User: The target is a Haloferacaceae response regulator of citrate/malate metabolism, possibly one domain of it: MERERDKHGQYSSQITLEDVLDVLSSADTPVLTAKHVADALDCSSESARQKLHQLHEEGRVGKMDVGARAVVWWPAE

The starting nanobody, numbered sequentially, is: QLQLVESGGGLVQAGGSMRLSCAASRNIGNIPIGWHRQAPGKQRELVAKIIRSITDYADSVKGRFTISRDNTKNTVYLQMNSLKVEDTAVYYCAAESFKENTFYWGQGTQVTVSS

Predicted complex (target, then binder):
Amino acid sequence: MERERDKHGQYSSQITLEDVLDVLSSADTPVLTAKHVADALDCSSESARQKLHQLHEEGRVGKMDVGARAVVWWPAE
Amino acid sequence: QLQLVESGGGLVQAGGSMRLSCAASRNIGNIPIGWHRQAPGKQRELVAKIIRSITDYADSVKGRFTISRDNTKNTVYLQMNSLKVEDTAVYYCAAESFKENTFYWGQGTQVTVSS
């Protein structure tokens, strides 16, 4: 799926919180990384991470550090 | 509210094995569960944690301890093998609920490893 973004940050096809939650909810794996979400939505890891953090602040996804550098995400109940 | 009850602790000789259980009062399928321990005079430290099928361990216990869960019983286990005297501590089960924005602790179970 293609997505366009202009250089001023105005973006008719910007990923949404619901897009991210759908990726998490439909995944075959038990948890996902921000990179996996970004790859699935064809967006930057930064954009995916921003939405994941917002979902986490709203209590809609779980977040856990694994080892020294990895963070995994899953849909909260 | 979530209640956690640890069991399975006691006295064991060095080199031995022991399994701890953490029984939860409700479904914990999407809640990270961890085992922590506190030795006398020391700060409480994370030992192992689990979410769904993903686990992580403190370096000091890797290869000796295994965290697992049985979702049908709302129970998380810590299998401790090759126990050392330095594993002596009170072991606590803990759960983090992002939906409730709170952290739950059990009351702890004593593990004593004798030489």

All structures and binding outcomes here are computed estimates, not measurements.

Would the binder mutations S53F and D56H help or hurt the interaction?

Reply: Hurt, badly, by prediction. In CDR2, binder D56 rests against target V66 and hydrogen-bonds to the G67 backbone, while binder S53 only grazes target P30. The mutant cannot be placed reliably, and neither mutation can be singled out.

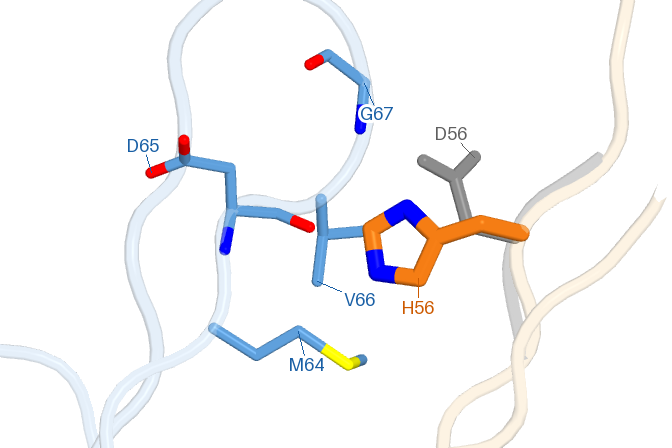
D56H overlaid on the earlier pose near target V66 and G67, with the old side chain gray, the new orange and target residues blue. Only one of the repeated predictions is pictured each time, with dashes for its possible hydrogen bonds; the text counts only contacts that most of the models share.

User: Is R52F with N101R a gain or a loss?

Reply: A predicted gain, making this the incumbent. Binder F52, in CDR2, gives up arginine's hydrogen bond to the target P30 backbone but lies against target P30, V31 and W74, a nonpolar patch that plausibly suits a phenyl ring. Binder R101, in CDR3, adds a hydrogen bond to the target E57 backbone, and binder I54 reaches target V66. Either mutation could be responsible.

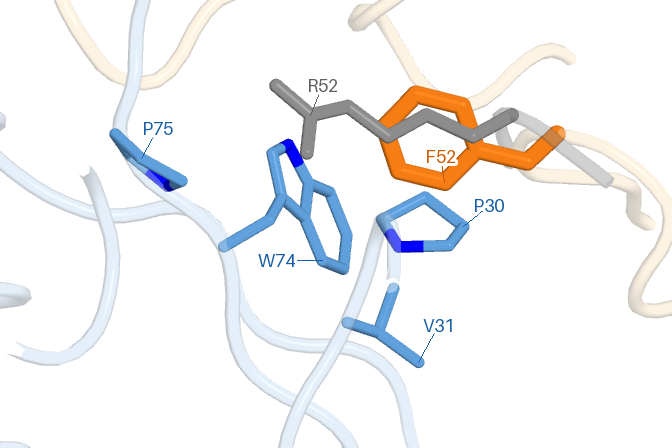
R52F beside target P30, V31 and W74.

User: Does binding survive P32W with F52M intact?

Reply: No, predicted binding weakens sharply, with no dependable pose. Binder P32, in CDR1, and F52 both touch target W74 in the incumbent, so a bulky tryptophan may crowd that site just as the phenyl ring is removed.

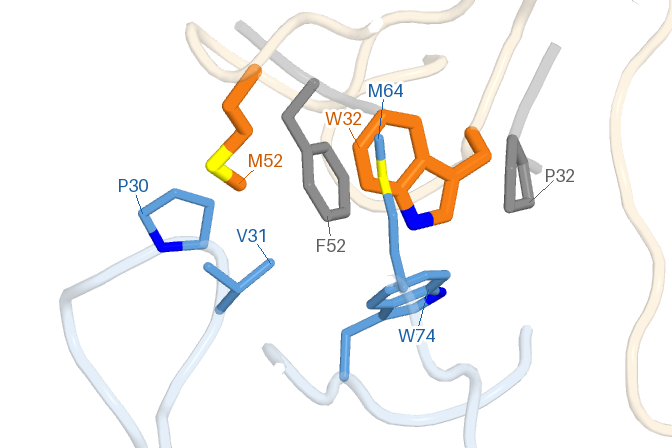
P32W and F52M near target P30, V31, M64 and W74.

User: With N30K and F52M, is binding tightened or loosened?

Reply: Much loosened, as modelled. Binder K30, in CDR1, keeps the backbone hydrogen bond to target W74 and leans on W74 and E77, but loses asparagine's bond to the target P75 backbone. Binder M52 lets go of target V31. Both losses may matter.

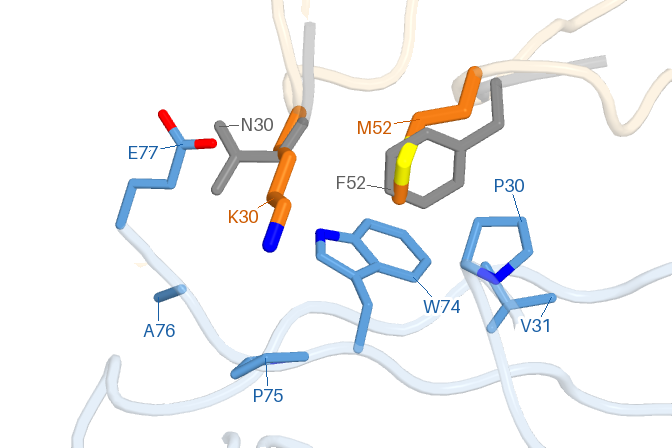
N30K and F52M near target V31, W74, P75 and E77.

User: Will N30L with F98A let the binder engage more strongly?

Reply: No, far less strongly in the prediction. Binder L30 lacks the bond to target P75. Binder F98, in CDR3, covers target H56, G62, K63 and W74, whereas alanine only skims that area, and binder F52 also loses target W74. This pair alone cannot apportion the blame.

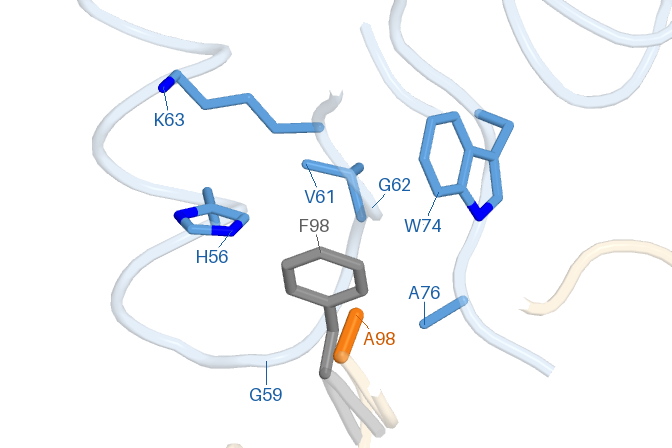
F98A near target H56, G62, K63 and W74.

User: Should I expect K49M with F52I to leave binding intact, or change it?

Reply: Expect a change, much for the worse. Binder K49, in CDR2, lies against target M64 and hydrogen-bonds to the D65 backbone. Methionine cannot donate that bond, and isoleucine lacks the flat ring of binder F52, but the mutant's placement is too uncertain to confirm either explanation.

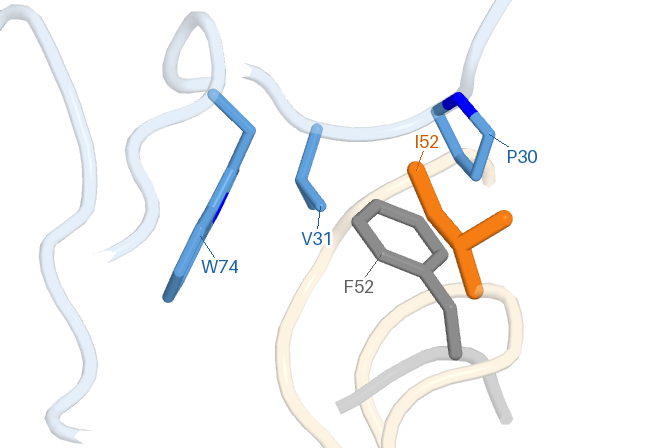
F52I near target P30, V31 and W74.

User: Would F98A with F103T help or hurt?

Reply: Help, greatly, by prediction, and this becomes the incumbent. Binder A98 again merely brushes the target, and binder position 103, also in CDR3, has no stable contact before or after, so contacts don't explain the gain. It does suggest that the F98 ring is dispensable, casting suspicion on N30L in the earlier pairing.

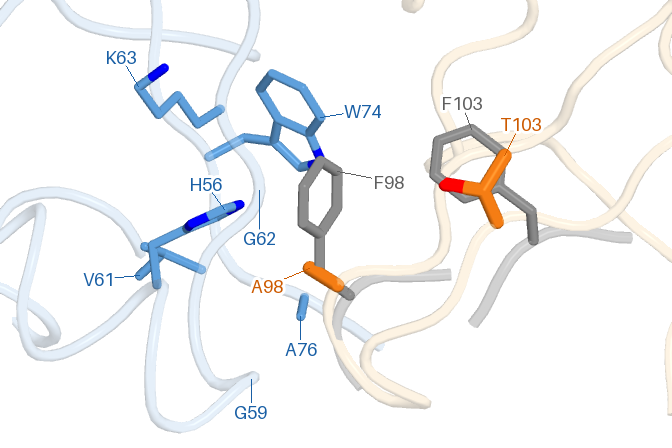
F98A and F103T, with target H56, G62, K63 and W74.

User: Is N30W with I51L a gain or a loss?

Reply: A large predicted loss. Binder W30 keeps the backbone bond but trades contact with target E77 for W74. Binder L51, in CDR2, touches target M64 and W74 as isoleucine does. Binder P32 gains target M64, yet binder F52 loses target W74, suggesting disturbed packing around that ring.

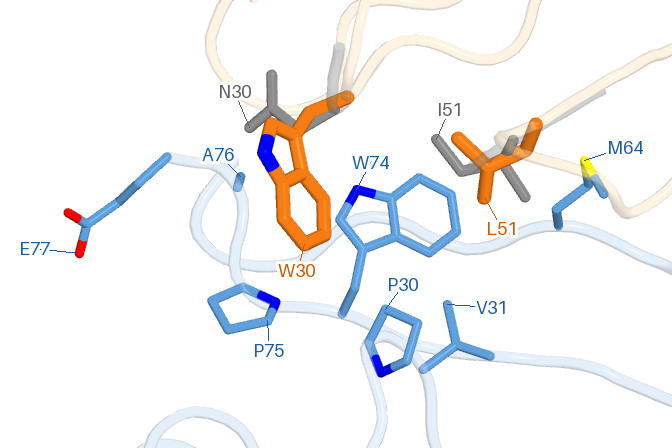
N30W and I51L near target M64, W74 and E77.

User: Does binding survive K49R with I50T intact?

Reply: No, it weakens in the model. Binder R49 keeps lysine's contacts with target M64 and D65, binder position 50 only grazes M64 either way, and binder I54 gains target V72. These contacts don't account for the decline.

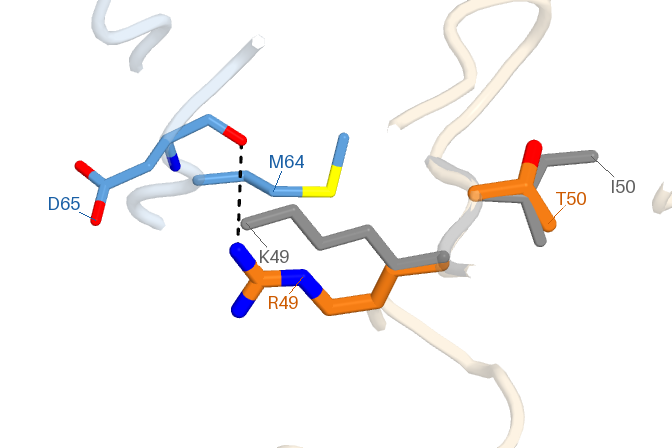
K49R and I50T near target M64 and D65.

User: With N30R and F52G, is binding tightened or loosened?

Reply: Greatly loosened, by prediction, with no trustworthy pose. Glycine removes the binder ring covering target P30, V31 and W74, while arginine puts a long charged chain where binder N30 meets target W74 and E77. Either could be costly.

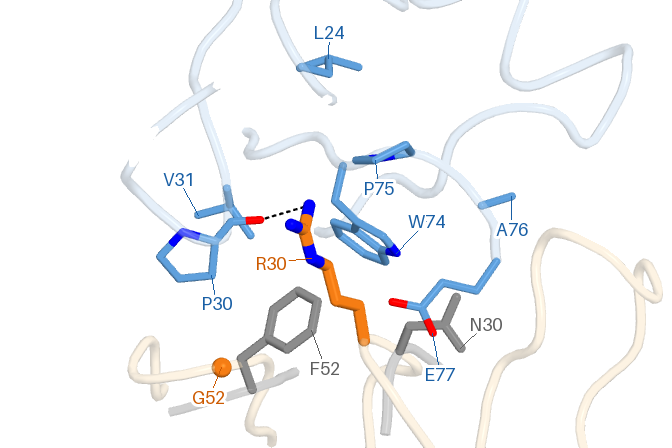
N30R and F52G near target P30, V31, W74 and E77.

User: Will I50E with F52Y let the binder engage more strongly?

Reply: No, less strongly, as computed. Binder Y52 touches the same target residues as phenylalanine, and binder E50, like isoleucine, hardly reaches target M64. Contacts offer no explanation, though the added hydroxyl or charge may be poorly accommodated.

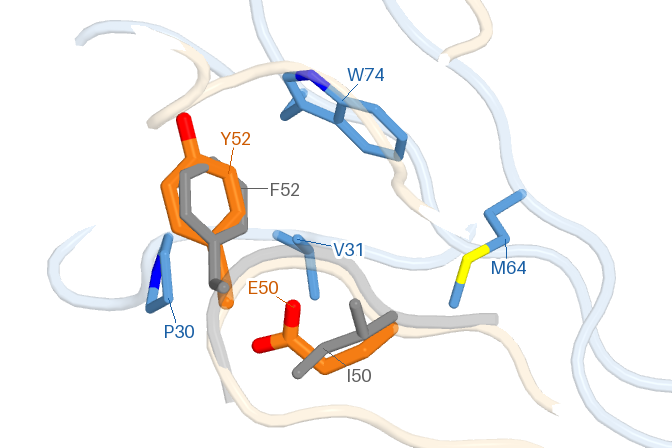
F52Y and I50E near target P30, V31, M64 and W74.

User: Should I expect K49W with A98I to leave binding intact, or change it?

Reply: Change it, with a steep predicted decline and no reliable pose. Tryptophan probably cannot reproduce the bond from binder K49 to target D65, and branched isoleucine may fit poorly where binder A98 skims target G59, V61 and G62.

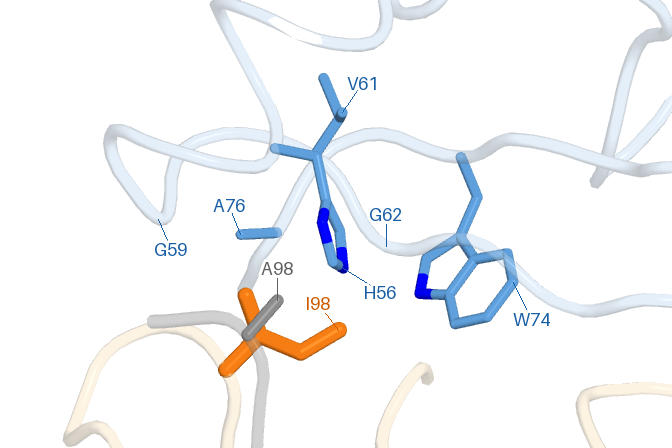
A98I near target H56, G59, V61 and G62.

User: Would F52W with D56L help or hurt?

Reply: Hurt, severely, in the model. Binder W52 keeps target P30 but loses V31 and W74, so the larger ring seems to fit less well. Binder L56 still touches target V66 but cannot bond to G67, and the bond from binder K49 to target D65 disappears too.

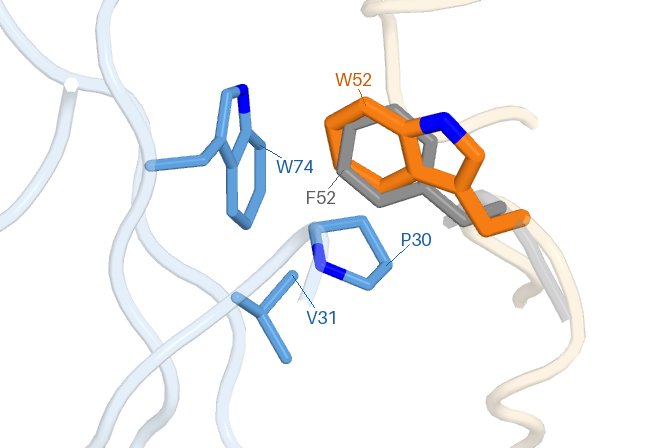
F52W near target P30, V31 and W74.

User: Is F52W with K99W a gain or a loss?

Reply: A heavy predicted loss. Binder W52 again holds only target P30. In CDR3, binder K99 rests against target E77, plausibly helped by their opposite charges, whereas tryptophan just brushes target G59 and A76. Binder N30 also loses target E77.

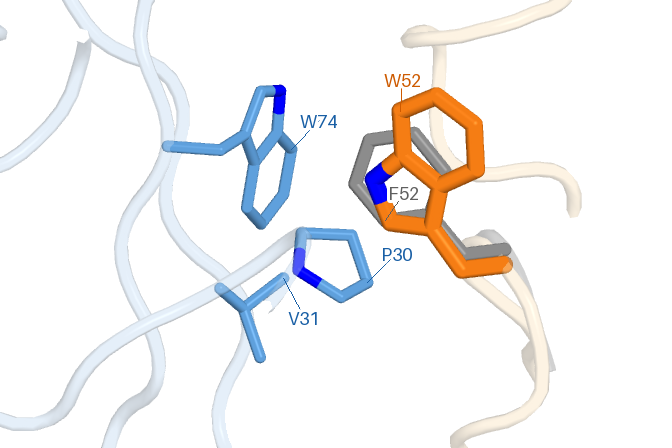
F52W beside target P30, V31 and W74.

User: Does binding survive I51A with R101P intact?

Reply: No, modelled binding falls sharply, and the pose is uncertain. Alanine is probably too short to span target M64 and W74 as binder I51 does. Proline cannot donate the hydrogen bond that binder R101 makes to target E57, and may reshape CDR3.

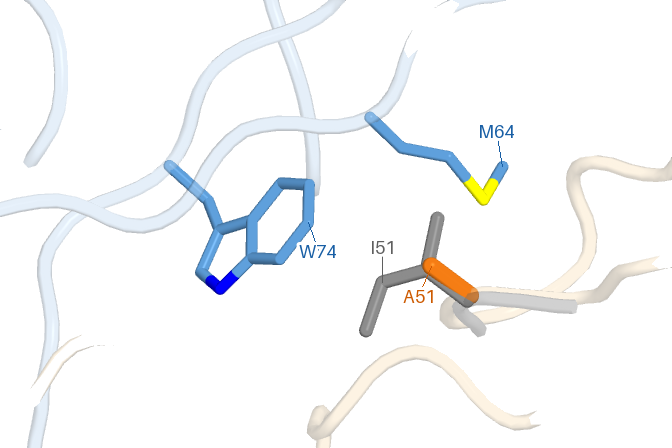
I51A near target M64 and W74.

User: With F52G and K99R, is binding tightened or loosened?

Reply: Far looser, as computed. Binder R99 adds a hydrogen bond to the target E77 backbone, and binder I51 picks up target V31, but binder G52 only grazes target P30. Losing the ring plausibly outweighs those additions.

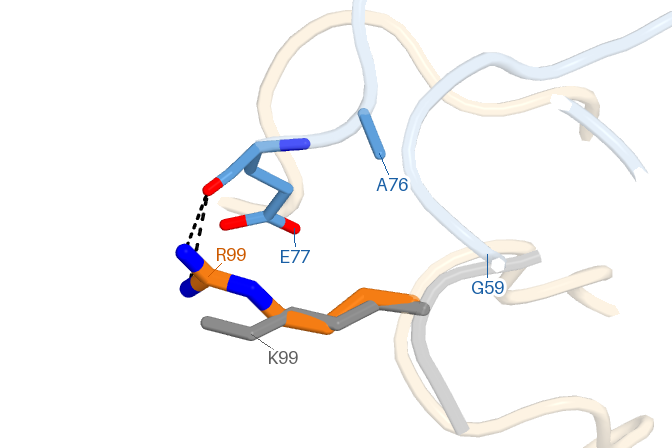
K99R near target G59, A76 and E77.

User: Will D56H with R101F let the binder engage more strongly?

Reply: No, less strongly, by prediction. Binder H56 keeps target V66 but loses the G67 bond, and binder F101 lies against target E58 and G59 without the E57 bond. Binder I54 also leaves target V66. A new bond from binder K99 to the target E77 backbone apparently fails to compensate.

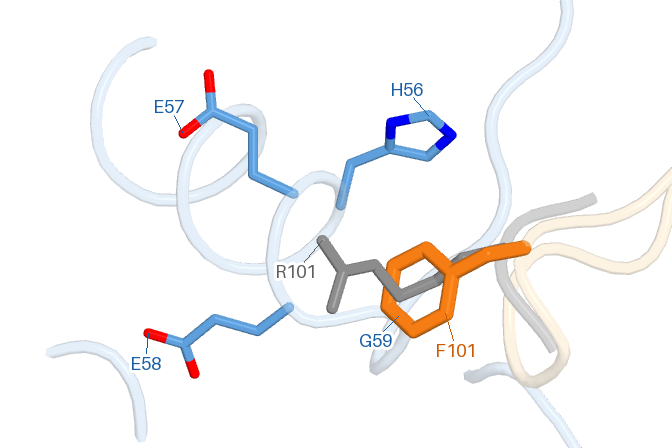
R101F near target E57, E58 and G59.

User: Should I expect N30I with K99H to leave binding intact, or change it?

Reply: Expect it to become far worse. Both binder positions still touch target E77, and the backbone bond to target W74 persists, so contacts leave this unexplained. Losing asparagine's polar amide or lysine's charge beside a glutamate may contribute.

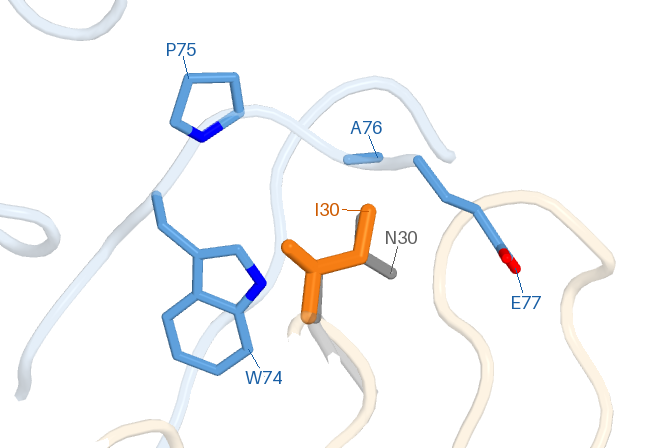
N30I near target W74, P75 and E77.

User: Would F52R with K99R help or hurt?

Reply: Hurt, greatly, in the prediction. Binder R52 regains the bond to the target P30 backbone but gives up V31 and W74, and binder I54 loses target V66. Binder R99 touches target E77 as lysine does, so lost nonpolar packing seems the likelier cause.

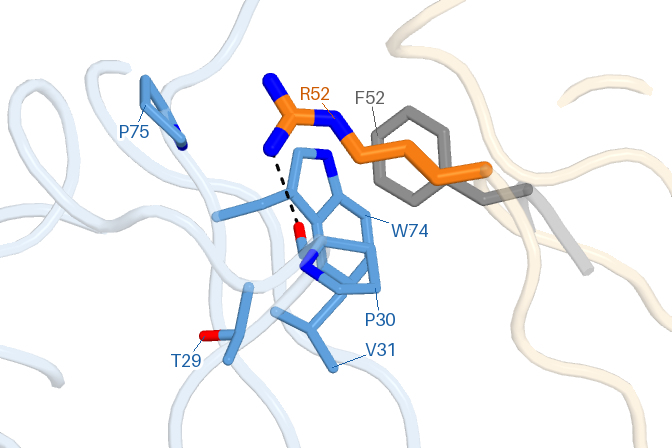
F52R near target P30, V31 and W74.

User: Which design is best overall, and what does this target want from a binder?

Reply: The incumbent carrying R52F, F98A, N101R and F103T is predicted to bind far better than the start, with a confidently modelled interface: QLQLVESGGGLVQAGGSMRLSCAASRNIGNIPIGWHRQAPGKQRELVAKIIFSITDYADSVKGRFTISRDNTKNTVYLQMNSLKVEDTAVYYCAAESAKERTTYWGQGTQVTVSS

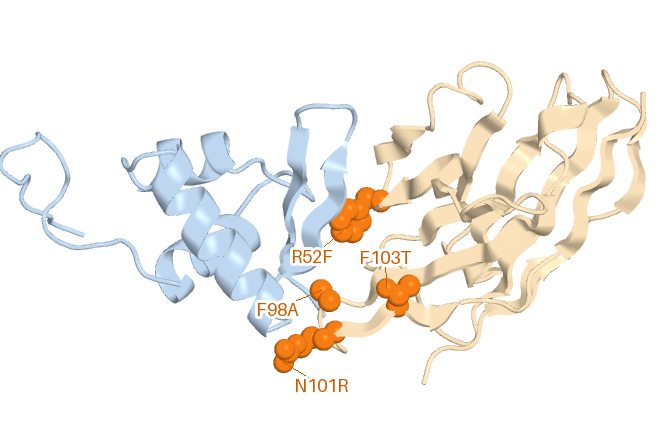
The final complex, with the target pale blue, the binder pale orange and the side chains changed from the start as orange spheres.

The predictions favor nonpolar packing at the heart of the interface: binder F52 on target P30, V31 and W74, binder I51 on target M64 and W74, binder P32 on target W74, and binder I54 on target V31 and V66. Around it, they favor polar residues that bond to the target backbone, with binder K49, D56 and R101 reaching target D65, G67 and E57 respectively. Binder N30 and K99 sit against target E77, and N30 also makes a backbone bond to target W74. Small side chains at binder positions 98 and 103 are favored as a pair, for unclear reasons.

The predictions argue against replacing binder F52, even with another aromatic, against replacing N30, K49 or K99, and against trading backbone hydrogen bonds for nonpolar bulk. Every mutant carries two mutations, so these preferences for single positions remain inferences.